# Reading the interface between an antibody and an EthD domain protein

The starting design is an antibody Fv set against an EthD domain-containing protein from Leotiomycetes.

Target: MAPPGLLWVNSKITSPQVSKDSFNKWYNQVHIPDIFASQGIESACRYKSTNPSADHPYLALYHIKDLDFLISAEFQAIPRTSTDYFPGPTHLCFDYAHFTSRIYEHIDTYEPDPVVSAAQRILISLL

Starting design: VH: EVQLVESGGGLMRPGGSLKLSCAASGFDFDEYIMSWVRQTPEKRLEWVAYIFWASTLTYYADTEKGRFTISRDNAKNTLYLQLSSLKIEDTAMYYCVRSDFENYDKFYWGQGTSVTVSS VL: DIKMTQSPSSMYASLGERVTFTCKASQDRSYGLSWFQQRPGKSPKTLIYRIYKLQDGVPSRFSGSGSGQDYSLTISSLEYEDMGVYFCLQAANPPRTFGGGTKLELK

The two are predicted to dock like this:
């Protein structure tokens, strides 16, 4: 069992054949759902840099429960092609965008003022 | 220029142990996935192991089944393979290989070090 | 495991000829396929990655093509330095598997 961690992914579009709207639609509607279908991640968030001059303006963060997922057959099986969003002949996202990744091991989580469900508190008090 | 230089190979008897080294230069070693690939006397190529830049993520081929240990020392820009319980079928040229996470099939090959296991 | 089949095991060609190597996958996910050259007595050298992409420092006479289960490496005009063995590798599905190689010899 490997520890939990984070997969940090920056990206930029490298081809005029793929628009910003098309790339982000693929990412949000196809790629992230495909990653969740692998069952190797707990959460995903996407961000765009506020710096208009950022070299890799898009960021995706994936919380990974077991970092051994990143060397697994399940991770490798995540689709990287889409005929709807990437031109041929390969339809491969890597031919139209550049991705750089960082892998981090989880150290700790801080949640100031944790929220307890109000419904759960009401249920307990009625007992 | 990417340079990968293996060393530590030799002639061994079955059951012996050997530690291979790969000295890396010309790139930021700690940003890359490092692998060992071997070529048998029959010229077949086989993936042995790889290790991510964090030494906690490693992969081993089933054929070694706990006999080999891959490791790296990022401060020394060096990749290692500890071979234990050597068998005659482990006879091969052992290559150090660099790849990255995104372009995982874009390989840079070392020069190789020869391991011979015979009775 | 995905089996990679290369045939023939040997070919002969003359300088200046167009040479095509083939590699057949037992199954493929279509993008993690590489080609390597091994000259006599030397280590392997990557020529092509991601089916089509030329590795740094590789001459433009080398090209890759293919899809599905069938892949090719082409040398547009054979040079003396191109003698050696050519291997394919699939890296799309673990475990990573190599073809058996095709030896290219001068006629």
């Amino acid at each position: 069992m490997a520890p939990p961690g984070l997969l940090w992914v920056n990206s930029k579009i490298t081809s005029p054949q793929v628009s910003k709207d098309s790339f982000n639609k693929w990412y949000n509607q196809v790629h992230i759902p495909d990653i969740f279908a692998s069952q190797g991640i707990e959460s995903a968030c996407r961000y765009k840099s506020t710096n208009p001059s950022a070299d890799h303006p898009y960021l995706a963060l994936y919380h990974i429960k077991d970092l051994d997922f990143l060397i697994s057959a399940e991770f490798q099986a995540i689709p990287r092609t889409s005929t709807d969003y990437f031109p041929g002949p390969t339809h491969l996202c890597f031919d139209y965008a550049h991705f750089t990744s960082r892998i981090y091991e989880h150290i700790d989580t801080y949640e100031p003022d944790p929220v307890v469900s109000a419904a759960q508190r009401i249920l307990i008090s009625l007992l | 220029e990417v340079q990968l230089v293996e060393s530590g190979g030799g002639l061994m008897r079955p059951g012996g142990s050997l530690k291979l080294s790969c000295a890396a230069s010309g790139f930021d070693f700690d940003e890359y996935i490092m692998s060992w690939v071997r070529q048998t006397p029959e010229k077949r190529l086989e993936w042995v192991a790889y290790i991510f830049w964090a030494s906690t993520l490693t992969y081993y081929a089933d054929t070694e089944k706990g006999r080999f240990t891959i490791s790296r020392d990022n401060a020394k820009n060096t990749l290692y393979l500890q071979l234990s319980s050597l068998k005659i079928e482990d006879t091969a040229m052992y290559y150090c290989v660099r790849s990255d996470f995104e372009n995982y099939d874009k390989f840079y090959w070392g020069q190789g070090t020869s391991v011979t296991v015979s009775s | 495991d995905i089996k990679m089949t290369q045939s023939p095991s040997s070919m002969y060609a003359s300088l200046g000829e167009r040479v095509t190597f083939t590699c057949k996958a037992s199954q493929d996910r279509s993008y993690g396929l590489s080609w390597f050259q091994q000259r006599p007595g030397k280590s392997p050298k990557t020529l092509i990655y991601r089916i089509y992409k030329l590795q740094d420092g590789v001459p433009s006479r080398f090209s890759g093509s293919g899809s599905g289960q069938d892949y090719s490496l082409t040398i547009s005009s054979l040079e003396y330095e191109d003698m050696g063995v050519y291997f394919c590798l699939q890296a799309a599905n673990p475990p990573r598997t190599f073809g058996g190689g095709t030896k290219l010899e001068l006629k």

Numbering runs sequentially along each chain. Heavy-chain F52, W53 and L57 cover a hydrophobic target patch made of L67, I71 and I103. In CDR-H3, F101 lies against target L7 and F75, while E102 hydrogen-bonds to target S101. Light-chain Y31 and R50 rest on target L92 and F94, and both R50 and K53 form salt bridges with target D95.

All structures here come from a model, and the binding effects are predicted from them, not measured.

## Heavy-chain A54T and N103Q, light-chain P94N

Predicted affinity rises, and this variant becomes the running best. Light-chain P94 rested against target A73 and Q76. Asparagine hydrogen-bonds to the target's I71 backbone and uses its own backbone to bond with Q76. These bonds plausibly explain the gain, since neither heavy-chain position makes steady contact, though no mutation is tested alone.

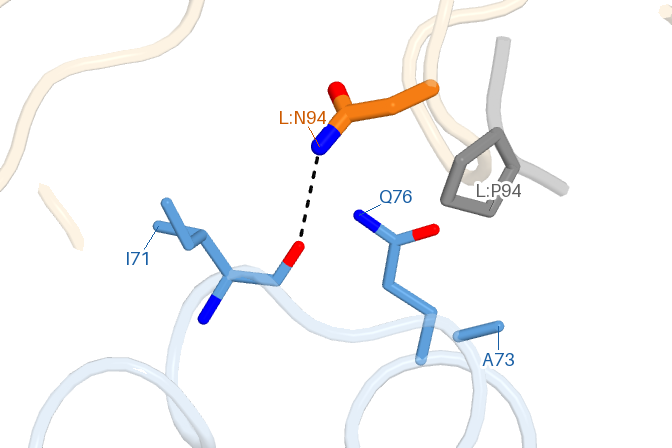
Light-chain P94N near target I71, A73 and Q76, with the old side chain gray, the new one orange and target residues blue. The close-ups each come from a single predicted structure, whose polar contacts are dashed; the discussion ignores those that don't recur across predictions.

## Heavy-chain F101V, light-chain Y31F and N93D

This variant is predicted to diminish binding sharply, and it cannot be placed reliably on the target. Valine is probably too short to replace the F101 ring against target L7 and F75. Y31F removes the hydroxyl from a residue that hydrogen-bonded to target R80, while N93 only grazed target Q76.

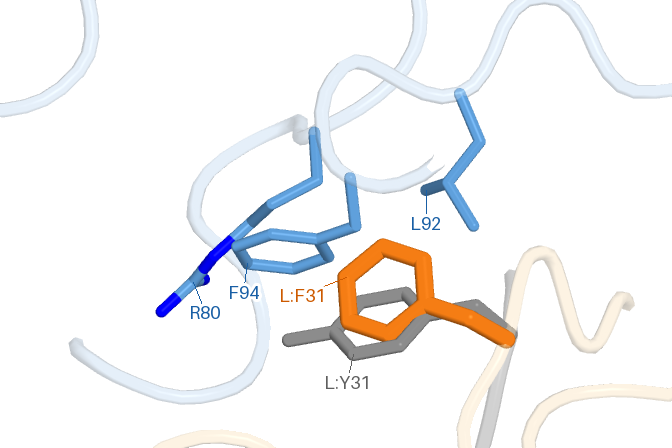
Light-chain Y31F laid onto the earlier pose, beside target R80, L92 and F94.

## Heavy-chain L57D and E102D, light-chain Y52F

Predicted affinity falls steeply, leaving the binding geometry uncertain. L57D puts a charge where leucine met the hydrophobic target L67. E102D shortens the side chain that reached target S101, and Y52F removes a hydroxyl that could bond to target D95. Any of these might contribute.

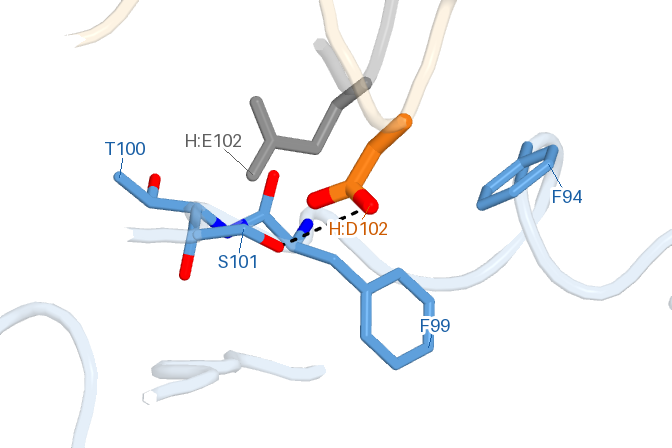
Heavy-chain E102D with target F94, F99, T100 and S101.

## Heavy-chain T56D and F101N

The pair is predicted to diminish binding. D56 brings a negative charge close to target E105, which threonine only brushed. N101 gives up the ring's contacts with target L7 and F75 and merely skims the nearby strand. Repulsion and lost hydrophobic contact are both likely costs.

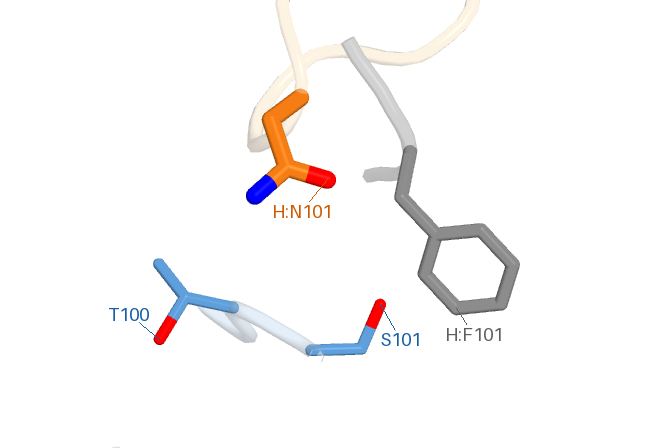
Heavy-chain F101N near target T100 and S101, with the old binder laid onto the new pose.

## Light-chain Y31N, Y52F and N94Y

Here predicted affinity falls a long way. N31 loses tyrosine's hold on target R80, L92 and F94, and light-chain F52 no longer engages target T90 or D95. Y94 lies against target I71 and Q76 but drops the hydrogen bond to I71. R50 also loses its bond to the target's F94 backbone, suggesting a broadly loosened light chain.

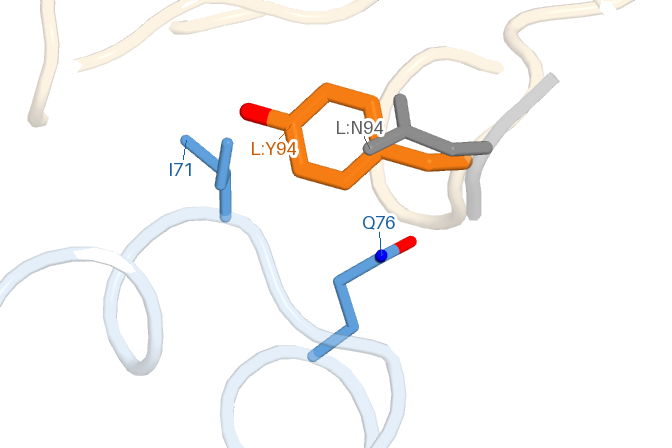
Light-chain N94Y beside target I71 and Q76.

## Heavy-chain L57F and Y59D

These mutations are predicted to diminish binding greatly, and no dependable pose emerges. Phenylalanine may be too bulky for leucine's place against target L67. Y59 only grazed target I71, but aspartate would put a charge beside that nonpolar residue.

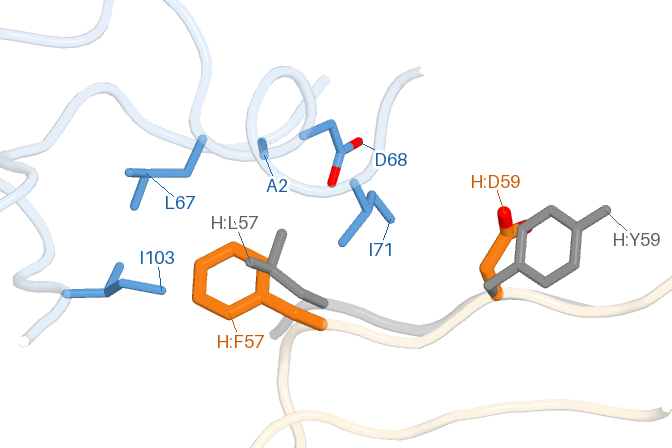
Heavy-chain L57F and Y59D with target L67, D68, I71 and I103.

## Heavy-chain F52Q and T58I

Predicted affinity falls markedly. The F52 ring spanned target I71 and I103, whereas glutamine just brushes I103. Position 58 stays at the fringe of I71, so the lost ring is the likelier cause. New contacts from heavy-chain E31 and W53 to target R102 do not compensate.

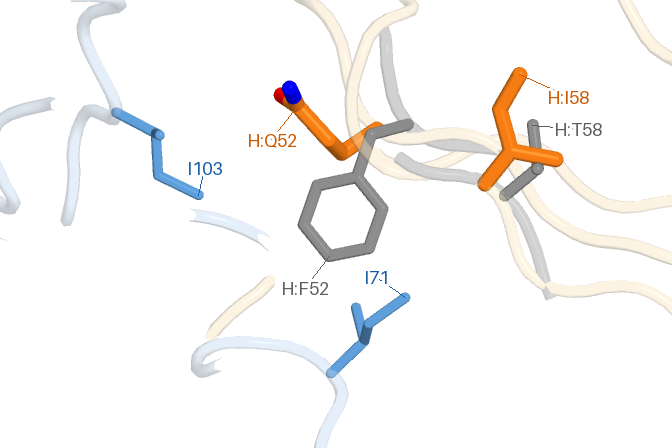
Heavy-chain F52Q and T58I near target I71 and I103.

## Heavy-chain Y59M and E102R

A large fall in predicted affinity follows, with no trustworthy placement of the antibody. E102 lay along target F99, T100 and S101 and hydrogen-bonded to the last. Arginine is longer and oppositely charged, and may fit poorly there. Y59M alters only a marginal contact with target I71.

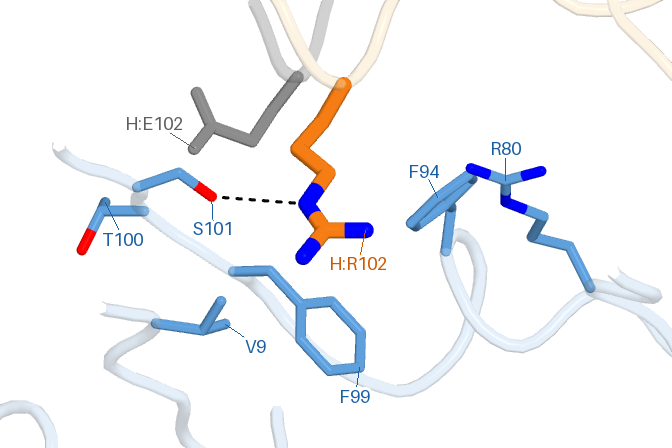
Heavy-chain E102R among target V9, R80, F94, F99 and S101.

## Heavy-chain F52Y and L57M, light-chain N93Y

This combination is predicted to diminish binding severely, and its pose is unresolved. F52Y adds a hydroxyl at the target's I71 and I103 patch, L57M puts a longer chain by target L67, and N93Y adds bulk near target Q76. The earlier contacts do not reveal which matters most.

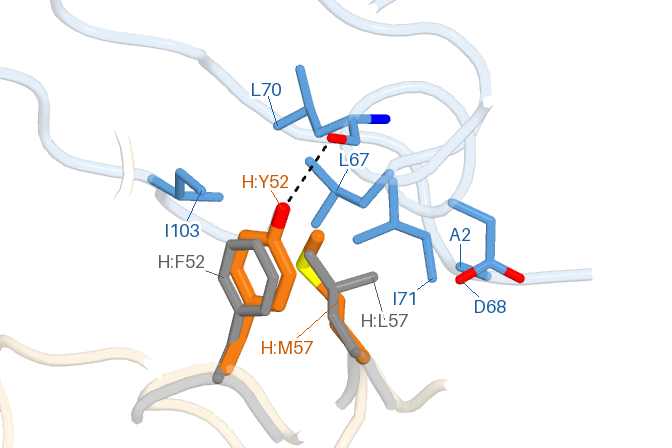
Heavy-chain L57M and F52Y with target L67, L70, I71 and I103.

## Heavy-chain E102W, light-chain Y52I

Predicted affinity holds about level, so the running best stays. Tryptophan keeps a hydrogen bond to target S101, loses the one to its backbone, and reaches target V9, F75 and F94. I52 touches target P89 and T90 but cannot bond to D95 as tyrosine did. Gains and losses may cancel.

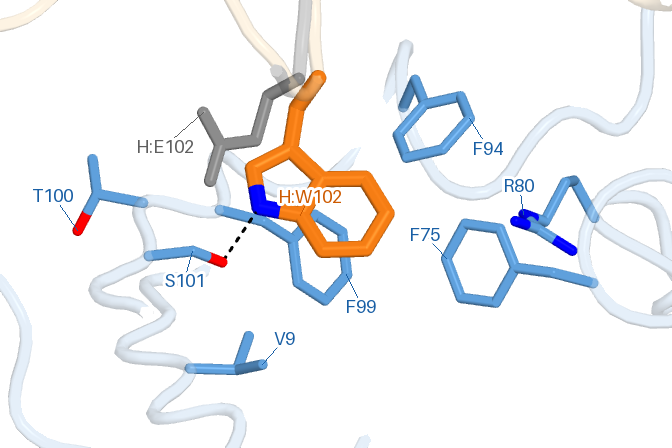
Heavy-chain E102W among target V9, F75, F94, F99 and S101.

## Heavy-chain L57F, light-chain Y52R

Predicted affinity falls heavily, and the complex has no reliable arrangement. Arginine replaces a tyrosine that engaged target T90 and D95. L57F has now appeared in two steep losses with different partners, which suggests that a ring fits badly beside target L67.

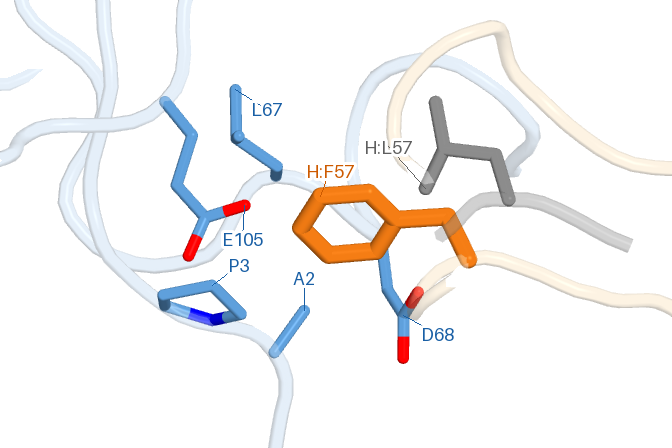
Heavy-chain L57F near target A2, P3, L67 and E105.

## Heavy-chain L57V and E102F

Together these are predicted to boost binding, and they join the running best. F102 gives up glutamate's hydrogen bonds to target S101 but adds contact with target V9 and F94, a hydrophobic surface well suited to a ring. The compact V57 touches target I71 as well as L67. Nearby, heavy-chain F52 gains target L70 and Y59 settles against I71, so either mutation could be helping.

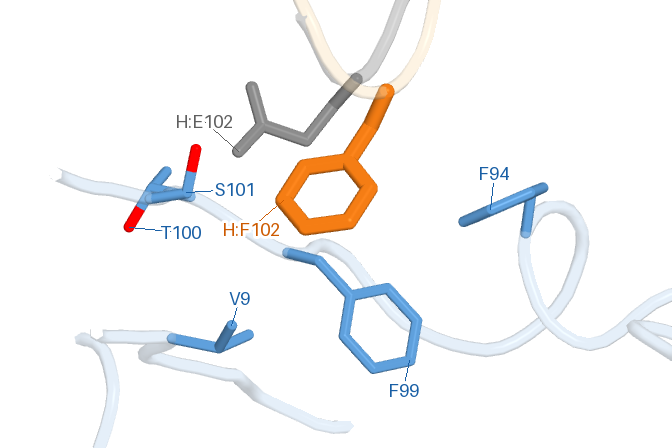
Heavy-chain E102F with target V9, F94, F99, T100 and S101.

## Heavy-chain F102R, light-chain A92I

Predicted affinity falls drastically, with the pose left in doubt. A92 only skimmed target Q76, whereas F102 sat against target V9, F94 and F99. Both variants with arginine at 102 fare badly, consistent with a site that suits rings better than a long, positive side chain.

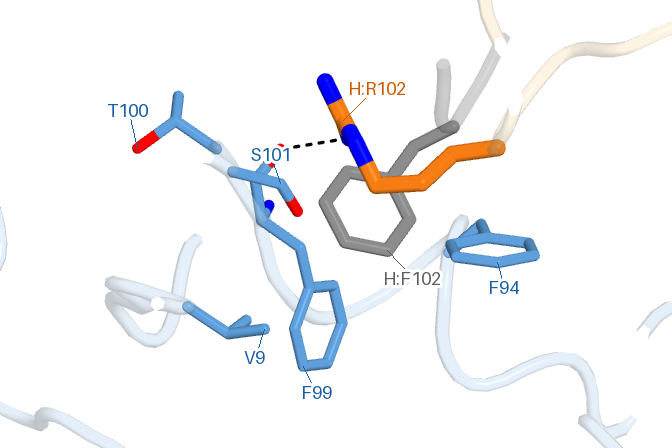
Heavy-chain F102R beside target V9, F94, F99 and S101.

## Light-chain Y52V and K53G

The two mutations are predicted to diminish binding substantially. Valine still touches target T90 but loses tyrosine's hydrogen bond to target D95, and glycine removes the lysine's salt bridge to the same residue. Since the variant containing Y52I held level, losing K53, or both links at once, is the likelier problem.

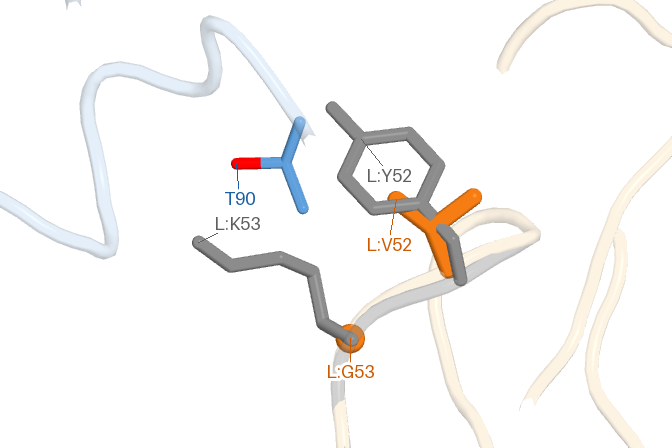
Light-chain Y52V and K53G near target T90, with the old binder laid onto the new pose.

## Heavy-chain W53Q, light-chain A92D

Predicted affinity rises, making this the new running best. Tryptophan lay against target R102 and I103, while glutamine only grazes S101 and I103. D92, like alanine, stays at the edge of target Q76. Heavy-chain F101 regains contact with target S101, but the contacts do not clearly explain the gain.

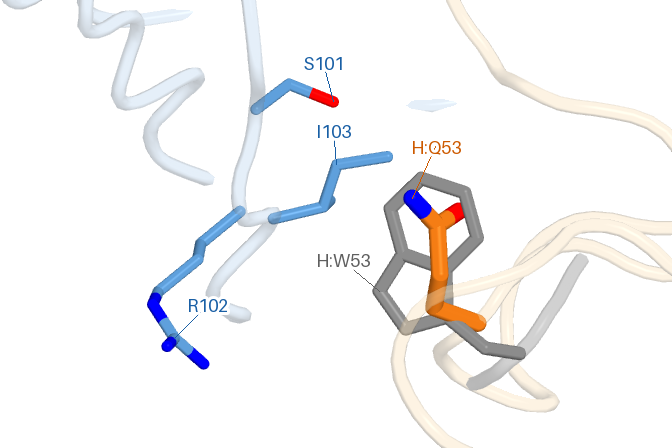
Heavy-chain W53Q with target S101, R102 and I103.

## Light-chain Y31T and R50Y

This variant is predicted to diminish binding. Threonine loses the Y31 ring's contacts with target R80, L92 and F94. Y50 still covers target L92 and F94, but lacks arginine's salt bridge to D95 and its hydrogen bond to the F94 backbone. Both losses probably count.

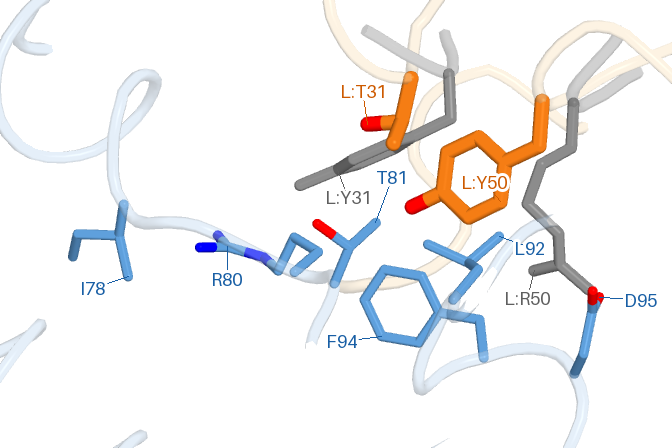
Light-chain R50Y and Y31T near target R80, L92, F94 and D95.

## Heavy-chain F102W, light-chain Y52R and N93K

Predicted affinity is essentially unchanged, and the running best stands. W102 keeps phenylalanine's contacts, adding target F75 and a hydrogen bond to target S101. R52 loses the bond to target D95 and scarcely meets T90, while K93 remains peripheral to target Q76. Y52R being tolerated here further implicates L57F in their earlier shared loss.

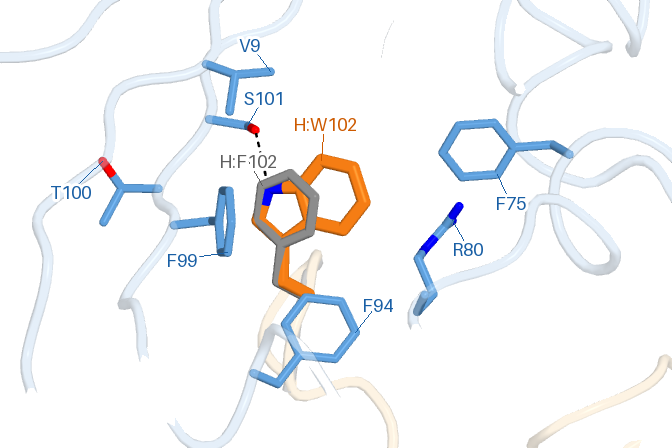
Heavy-chain F102W among target V9, F75, F94, F99 and S101.

## The final design

The best design carries heavy-chain W53Q, A54T, L57V, E102F and N103Q with light-chain A92D and P94N. Its predicted affinity is far above that of the start, and its interface is modelled with confidence.

Final design: VH: EVQLVESGGGLMRPGGSLKLSCAASGFDFDEYIMSWVRQTPEKRLEWVAYIFQTSTVTYYADTEKGRFTISRDNAKNTLYLQLSSLKIEDTAMYYCVRSDFFQYDKFYWGQGTSVTVSS VL: DIKMTQSPSSMYASLGERVTFTCKASQDRSYGLSWFQQRPGKSPKTLIYRIYKLQDGVPSRFSGSGSGQDYSLTISSLEYEDMGVYFCLQADNNPRTFGGGTKLELK

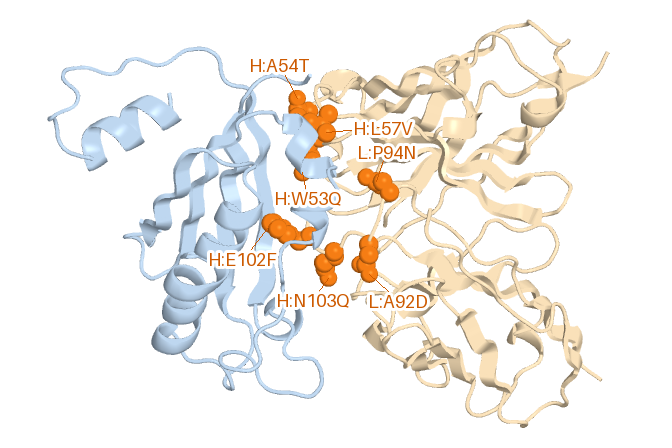
The final complex, with the target pale blue, the binder pale orange and side chains that differ from the start as orange spheres.

## What this target wants

Because mutations came in groups, these preferences are inferences. The predictions favor a hydrophobic heavy-chain core, with F101 against target L7 and F75, and phenylalanine or perhaps tryptophan at 102 against target V9, F94 and F99. On the target's L67, I71 and I103 patch, they favor F52 and a compact aliphatic residue at 57, such as valine. Heavy-chain position 53 needs no large ring.

In the light chain, they favor Y31 over target R80, L92 and F94, positive R50 and K53 facing target D95, and N94 bonding to the target's I71 backbone. Light-chain position 52 appears more forgiving.

The predictions disfavor small or polar replacements for heavy-chain F52 and F101 or light-chain Y31, and stripping away the partners of target D95. They also argue against heavy-chain arginine at 102, a ring or an acid at 57, and a negative charge at 56 beside target E105.